A minibinder at a tyrosine-bearing site of an RlpA family protein

A tyrosine on a short helix of the target, met by residues from the first and third helices of a 73-residue minibinder, was the most distinctive feature of this site. The target was a septal ring lytic transglycosylase RlpA family protein from unclassified Caudoviricetes. All structures and binding outcomes described here were predicted, and none was measured.

Target sequence: MKKLLTAVMLNIGVLFIAQQTFTATFYSDYYEGRKAANGSIFRQSGLTAASNVYKLGTKVKVTNATTGKSVTVKITDRLAKRFSHKIDLSKTAFRQIASLEKGYQKVIVEVVES

Starting binder sequence: QDEELKPLTDKEKKMIIAEFMRGLEMSPNEEEPAKKYKGEIKKEIEKFLKENPNVTKKEFIEFLKKLHDKYFN

Backbone model:
């Protein structure tokens, strides 16, 4: 009884804390080859993102809040401090969930356990 | 590759400019200089595009790199 209740409460709590609503944008091609905050080289072909909310190295699932399409990315980079509810994706990652022509997409972000 | 060697359309030029300026404003180290020099940066981009109407994506990105070095180095 106690272990089951604890497991349910932990699972519910983890889902609530780990799930947040963001605005997704994407990197300009200008940034191709520049060093990201974690020391890696940014490539539009990679599945990566910038965020101020998650530790560098965290994997997150980014879901288009309208269509339900999703992509999993690694947090490798930071944004200017005033951006607390933005996630900036590689174009390859963004294309999996939305058209680049729109320029932004409302998304749900969840920390991923593999 | 062929996309980077074709002349850019006016729509593509506008998209590249908007994406570049957004990236500068969102970057931790570039936000303040971008705010300060926004007008000058835009004027230089407009001049370059007027002088290079058949510019390719590769050439435009190379120009943007040099422009960045001017204002951020």

That tyrosine, target Y30, lay against binder F20, I61, K65 and H68. The binder's first helix also ran along target T25 to S28, and its end, with the following loop, met target R78 to A80. Each mutant of the binder was made from, and compared with, the best design so far, called the reference.

The first mutant, E19F/L24F, altered the first helix, where E19 lay against target F26 and S28 and paired with target K91, and the L24 backbone hydrogen-bonded to target Y31. It was expected to be a much weaker binder. No reliable complex was predicted; the lost charge pair or the added aromatic bulk could have been responsible.

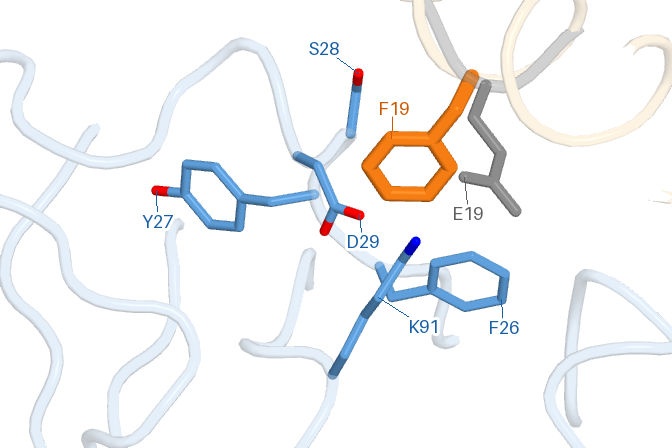
E19F overlaid on the reference pose, with the old side chain gray, the new one orange and target F26, S28 and K91 blue. These views use one predicted model apiece and draw its polar contacts as dashes; the text goes by what most predictions agree on, which may be fewer bonds.

P28R replaced the loop proline that rested on target R78, L79 and A80. A weaker binder was expected. The arginine formed a salt bridge with target D77, but the proline's packing and the bond from L24 to target Y31 disappeared, suggesting that a snug, rigid loop was worth more than the added charge pair.

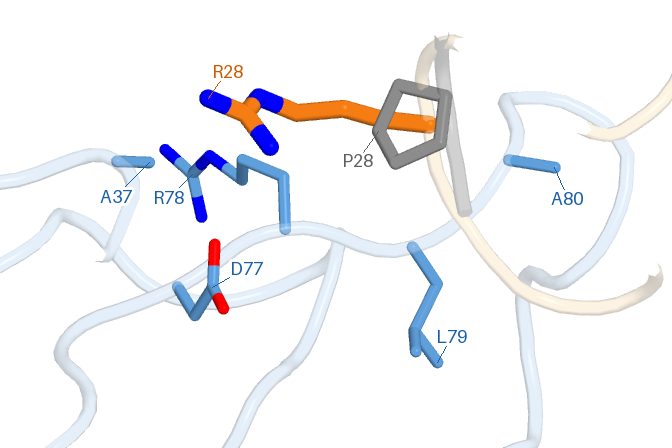
P28R beside target D77, R78, L79 and A80.

In F20P/R22Y, the original phenylalanine touched target Y30, while the arginine lay on target T25 and bonded to the backbone of target F26. This mutant was expected to be a far weaker binder and could not be placed with confidence. Proline, lacking an amide hydrogen, probably disrupted the first helix, although neither substitution was tested alone.

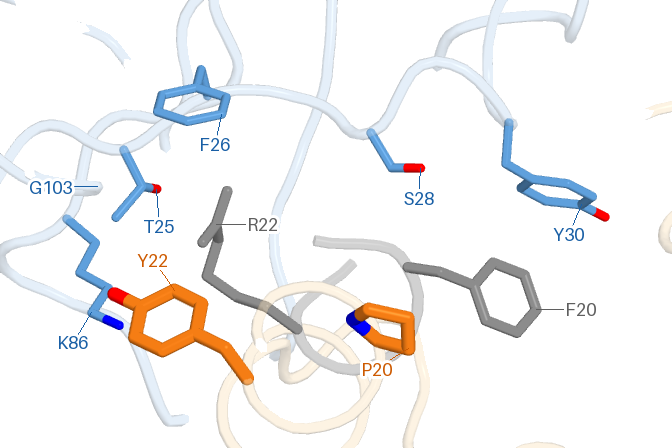
F20P/R22Y overlaid on the reference pose near target T25, F26 and Y30.

K57E/H68N changed the third helix, where K57 paired with target D29 near target K91, and H68 packed against and hydrogen-bonded to target Y30. The expectation was a much weaker binder, with no dependable pose. Glutamate may have repelled target D29, but the asparagine's share could not be separated.

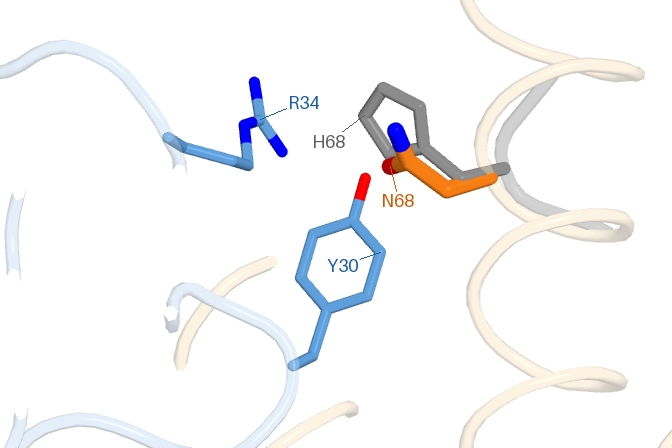
H68N overlaid on the reference pose near target Y30 and R34.

E31R/H68W changed the same histidine along with E31 of the second helix, which touched target A80 and formed a salt bridge with target R82. It too was expected to be a far weaker binder. With no trustworthy complex to inspect, charge repulsion and crowding by tryptophan both remained plausible.

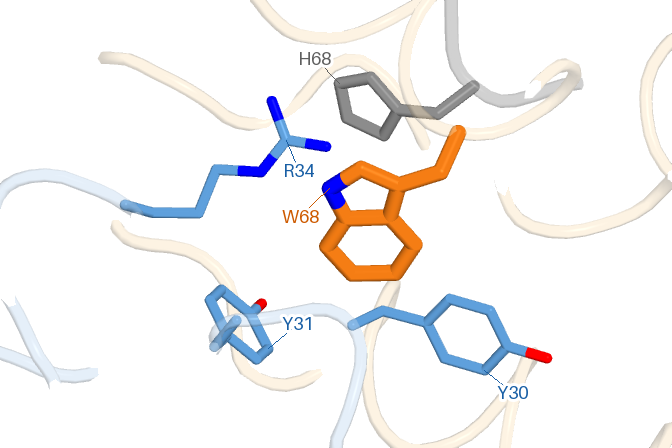
H68W with target Y30, Y31 and R34.

G23S/S27R replaced a first-helix glycine, whose backbone bonded to target Y31, and a loop serine that only grazed target Y31 and A80. Expected to be a much stronger binder, it became the reference. R27 lay against target Y27 and Y31 and paired with target D88, whereas S23 made only glancing contact. Binder K65 and D69 gained contacts with target R34, while L24 and E30 lost their bonds to target Y31. Arginine plausibly suited this spot because its flat, charged end can engage aromatic rings and an acid together.

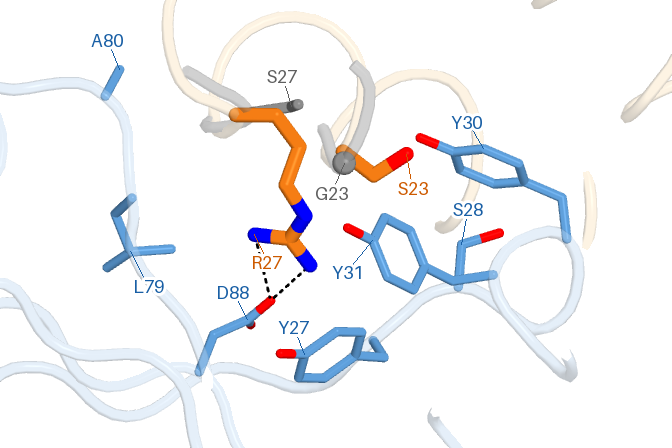
G23S/S27R among target Y27, S28, Y30, Y31 and D88.

E19D/I61L shortened the glutamate paired with target K91 and reshaped the third-helix residue resting on target D29. The result was expected to be a weaker binder. Both new residues kept those partners, so local contacts did not explain the decline, though K65 and D69 lost their hold on target E32 and R34, perhaps through a shift of the third helix.

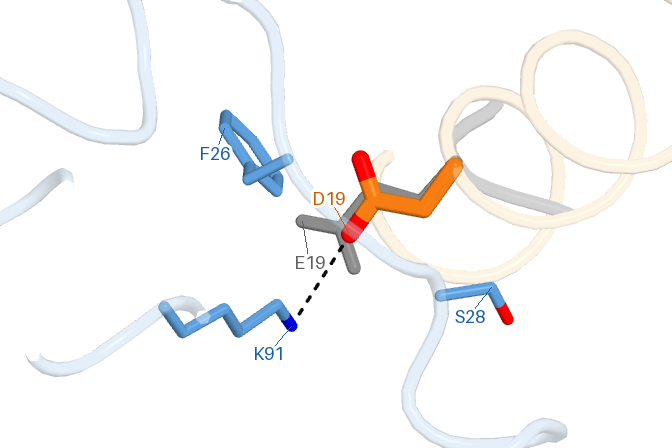
E19D with target F26, S28 and K91.

In M26I/E30D, the methionine ending the first helix had packed against target F83, K86 and D88 and shared a backbone hydrogen bond with target A80; E30 had no stable partner. A stronger binder was expected, and both substitutions were carried forward. I26 kept the methionine's contacts and D30 merely brushed target Y30, leaving the gain without a clear structural explanation.

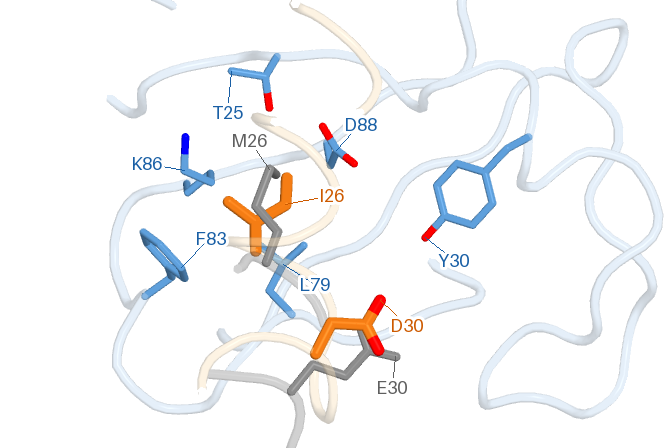
M26I/E30D with target Y30, F83, K86 and D88.

P28Q/E31R replaced the proline lying on target R78 and L79 and the glutamate paired with target R82. It was expected to be a weaker binder. Q28 made a backbone hydrogen bond with target R82, but R31 set a positive charge beside that arginine. Lost loop packing and the reversed charge probably outweighed the new contacts.

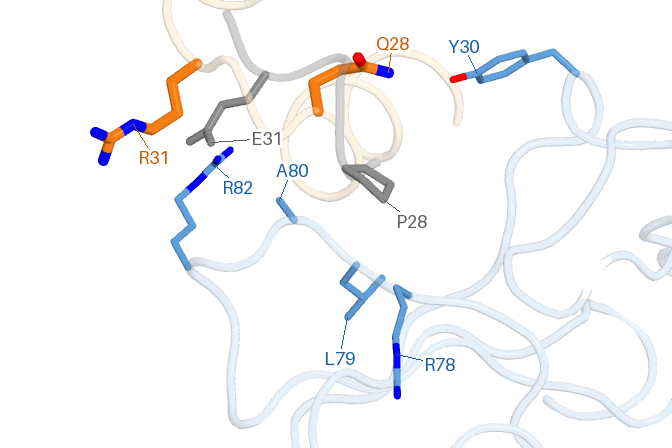
P28Q/E31R near target R78, L79, A80 and R82.

E19K/F20N altered neighbours in the first helix, the partners of target K91 and Y30 respectively. A far weaker binder was expected, and no convincing pose emerged. Lysine would have faced a like charge, and asparagine would have offered the tyrosine little nonpolar surface; either could have mattered.

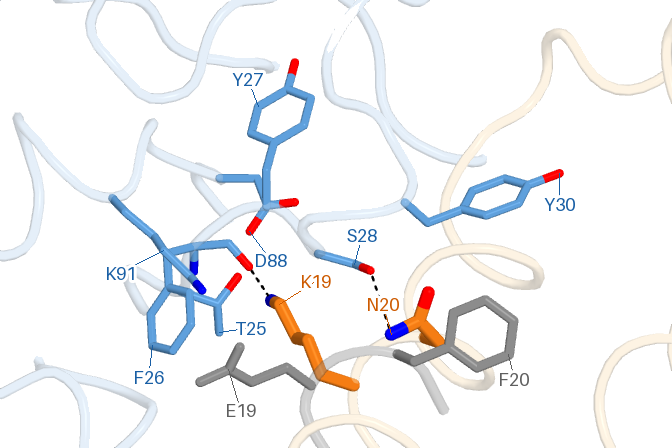
E19K/F20N near target F26, S28, Y30 and K91.

I26W/R27G exchanged the isoleucine on target F83, K86 and D88 and the arginine that now paired with target D77 as well as D88. This mutant was expected to be a much weaker binder. W26 kept the old contacts and reached target T25, L79 and Y104, but G27 scarcely met the target. Losing the arginine's salt bridges and tyrosine packing seemed the likelier cause, although tryptophan may also have carried a cost.

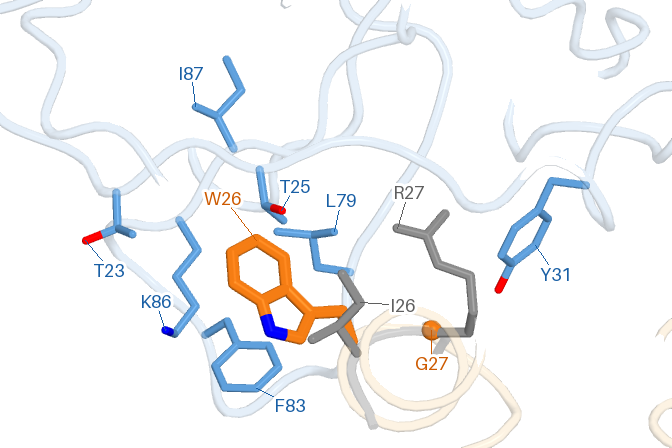
I26W/R27G among target T25, Y31, L79, F83 and K86.

H68V replaced a histidine that lay on target Y30 and, in this reference, bonded to target R34. It was expected to be a stronger binder and was retained. Valine still touched target Y30, and S23 gained hydrogen bonds to target S28 and Y31, although the third helix lost its links to target R34 and R27 its bridge to target D77. A compact nonpolar side chain may have let the helices settle better around the tyrosine.

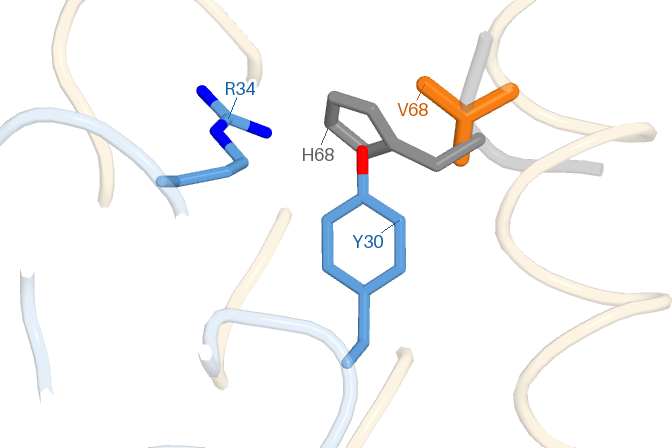
H68V beside target Y30 and R34.

E31L removed the glutamate that lay against target R82 and paired with its charge. On its own, this substitution was expected to give a far weaker binder. Leucine touched target Y31 instead, and R27 regained target D77. The bridge to target R82 therefore appeared important, in keeping with both earlier mutants containing E31R.

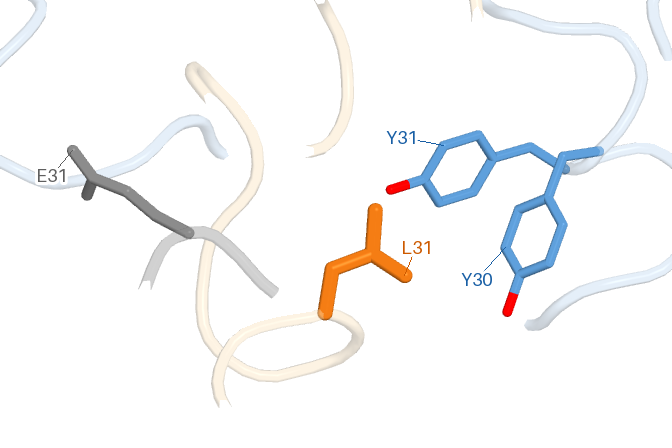
E31L near target Y30 and Y31, with the reference binder overlaid on the new pose.

K11A/P28H changed the first-helix lysine paired with target E101 and the proline on target R78 to A80. The expectation was a weaker binder. A11 had no lasting contact, H28 hydrogen-bonded to target Y30, and S23 and D30 lost their bonds to target Y31. Either the missing salt bridge or a rearranged loop could have accounted for this.

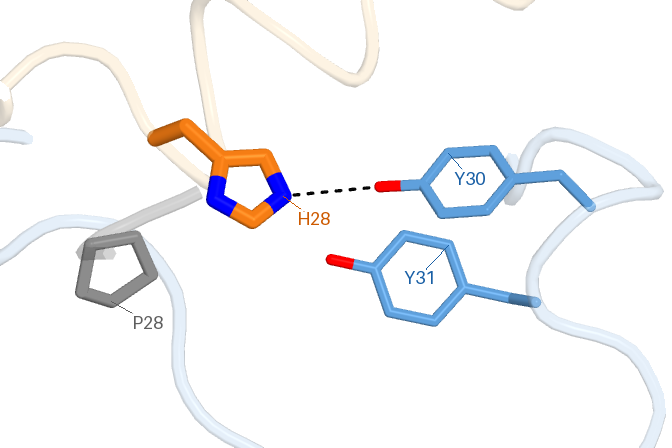
P28H near target Y30 and Y31, with the reference binder overlaid on the new pose.

S23G/K35R restored glycine where serine had packed against and bonded to target S28 and Y31, and changed a second-helix lysine near target R82. It was expected to be about as strong a binder, and the reference stood. G23 kept the backbone bond to target Y31, L24 regained its own, and R35 still faced a like charge. Serine thus seemed dispensable, pointing to R27 as the main source of the G23S/S27R gain.

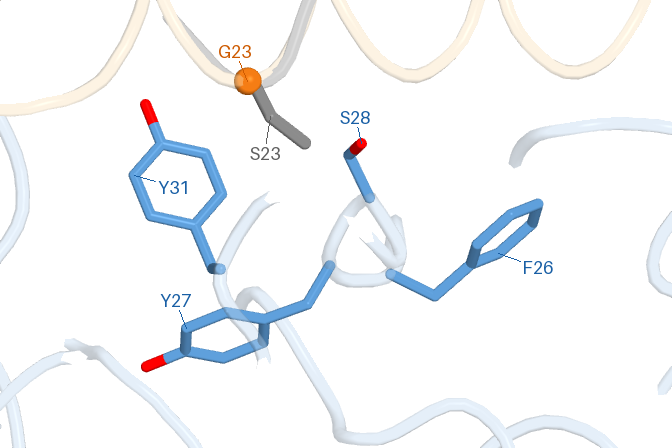
S23G with target F26, Y27, S28 and Y31.

S23L/K65R enlarged that same serine and replaced a third-helix lysine resting on target Y30. A much weaker binder was expected, and its placement was uncertain. Position 23 sat close to the target backbone and probably lacked room for leucine, though an effect of R65 could not be excluded.

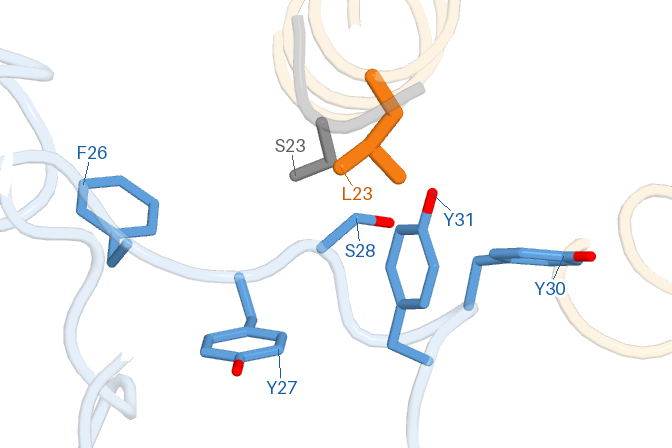
S23L overlaid on the reference pose near target Y27, S28, Y30 and Y31.

P28T/E31P substituted the proline on target R78 to A80 and the glutamate bridging to target R82. It was expected to be a far weaker binder. Both new residues touched target R82 without balancing its charge, and D30 lost target Y31 and R34. The lost packing and salt bridges offered a likely reason, perhaps compounded by a changed backbone shape.

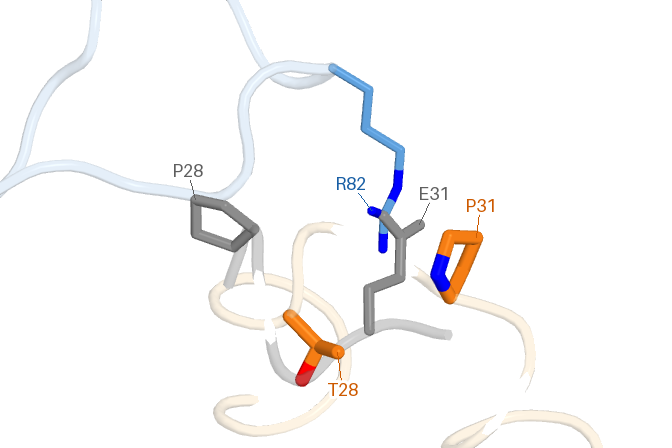
P28T/E31P beside target R82, with the reference binder overlaid on the new pose.

In E25S/D30L, the first-helix glutamate had bonded through its backbone to target R82, while the second-helix aspartate by now hydrogen-bonded to target Y31 and paired with target R34. This mutant was expected to be a weaker binder. S25 only skimmed target R82 and F83, and L30 hardly reached target Y30. Leucine could supply neither of the aspartate's polar interactions, a plausible cause of the decline.

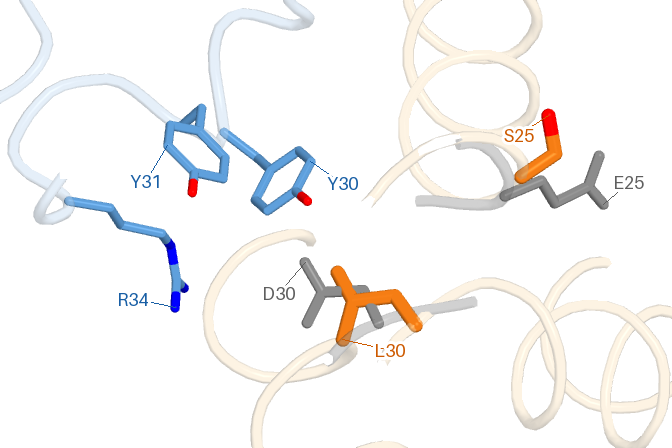
E25S/D30L with target Y30, Y31 and R34.

E25S/K65H combined the same substitution beside target R82 with replacement of the lysine on target Y30. Expected to be a stronger binder, it became the reference. S25 kept the backbone bond, H65 both packed against target Y30 and bonded to its backbone, and R27 gained links to target D77 and the R78 backbone. The histidine's added bond may have helped, although it was not tested alone. That E25S was tolerated here also implicated D30L in the preceding result.

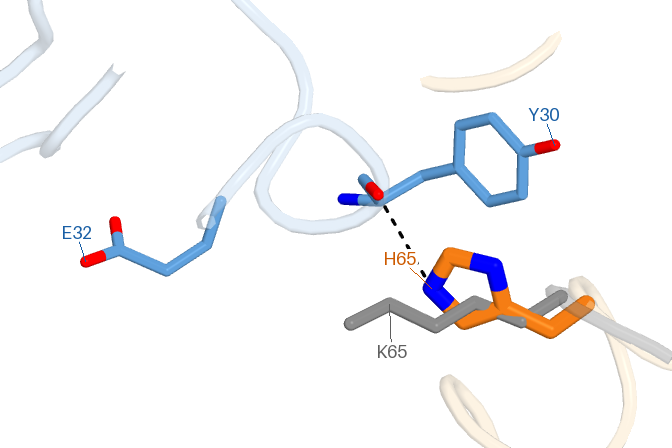
K65H beside target Y30 and E32.

This design, carrying G23S/E25S/M26I/S27R/E30D/K65H/H68V, was the best overall. It had a confidently predicted interface and was expected to be a much stronger binder than the starting design.

Final binder sequence: QDEELKPLTDKEKKMIIAEFMRSLSIRPNDEEPAKKYKGEIKKEIEKFLKENPNVTKKEFIEFLHKLVDKYFN

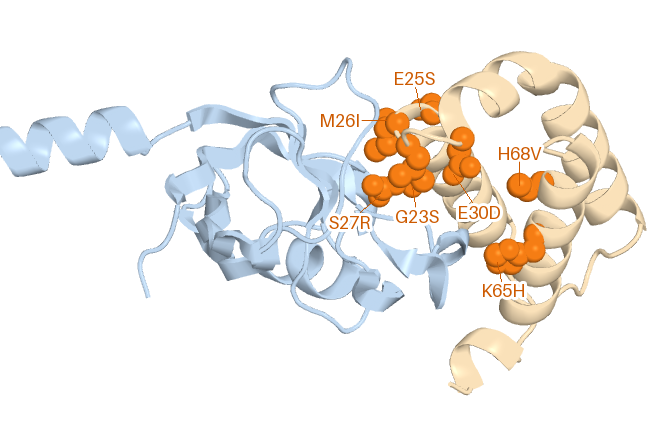
The final complex, with the target pale blue, the binder pale orange and side chains that differ from the start as orange spheres.

The predictions favored an arginine at binder position 27, lying on target Y27 and Y31 and reaching target D77 and D88, and a glutamate at 31 opposite target R82. Around these, they favored a nonpolar residue such as isoleucine at 26, proline at 28 against target R78 to A80, and aspartate at 30 facing target Y31 and R34. Target Y30 was best surrounded by binder F20, I61, H65 and a compact valine at 68. Binder K11, E19 and K57 complemented target E101, K91 and D29, and R22 held the target backbone, although their importance was inferred only from paired substitutions. With the same caution, the predictions disfavored reversing interface charges, placing proline within the first helix and putting a bulky residue in place of glycine or serine at 23. Most consistently, they disfavored giving up P28 or E31, since every such mutant was expected to be a weaker binder, even when it made new contacts.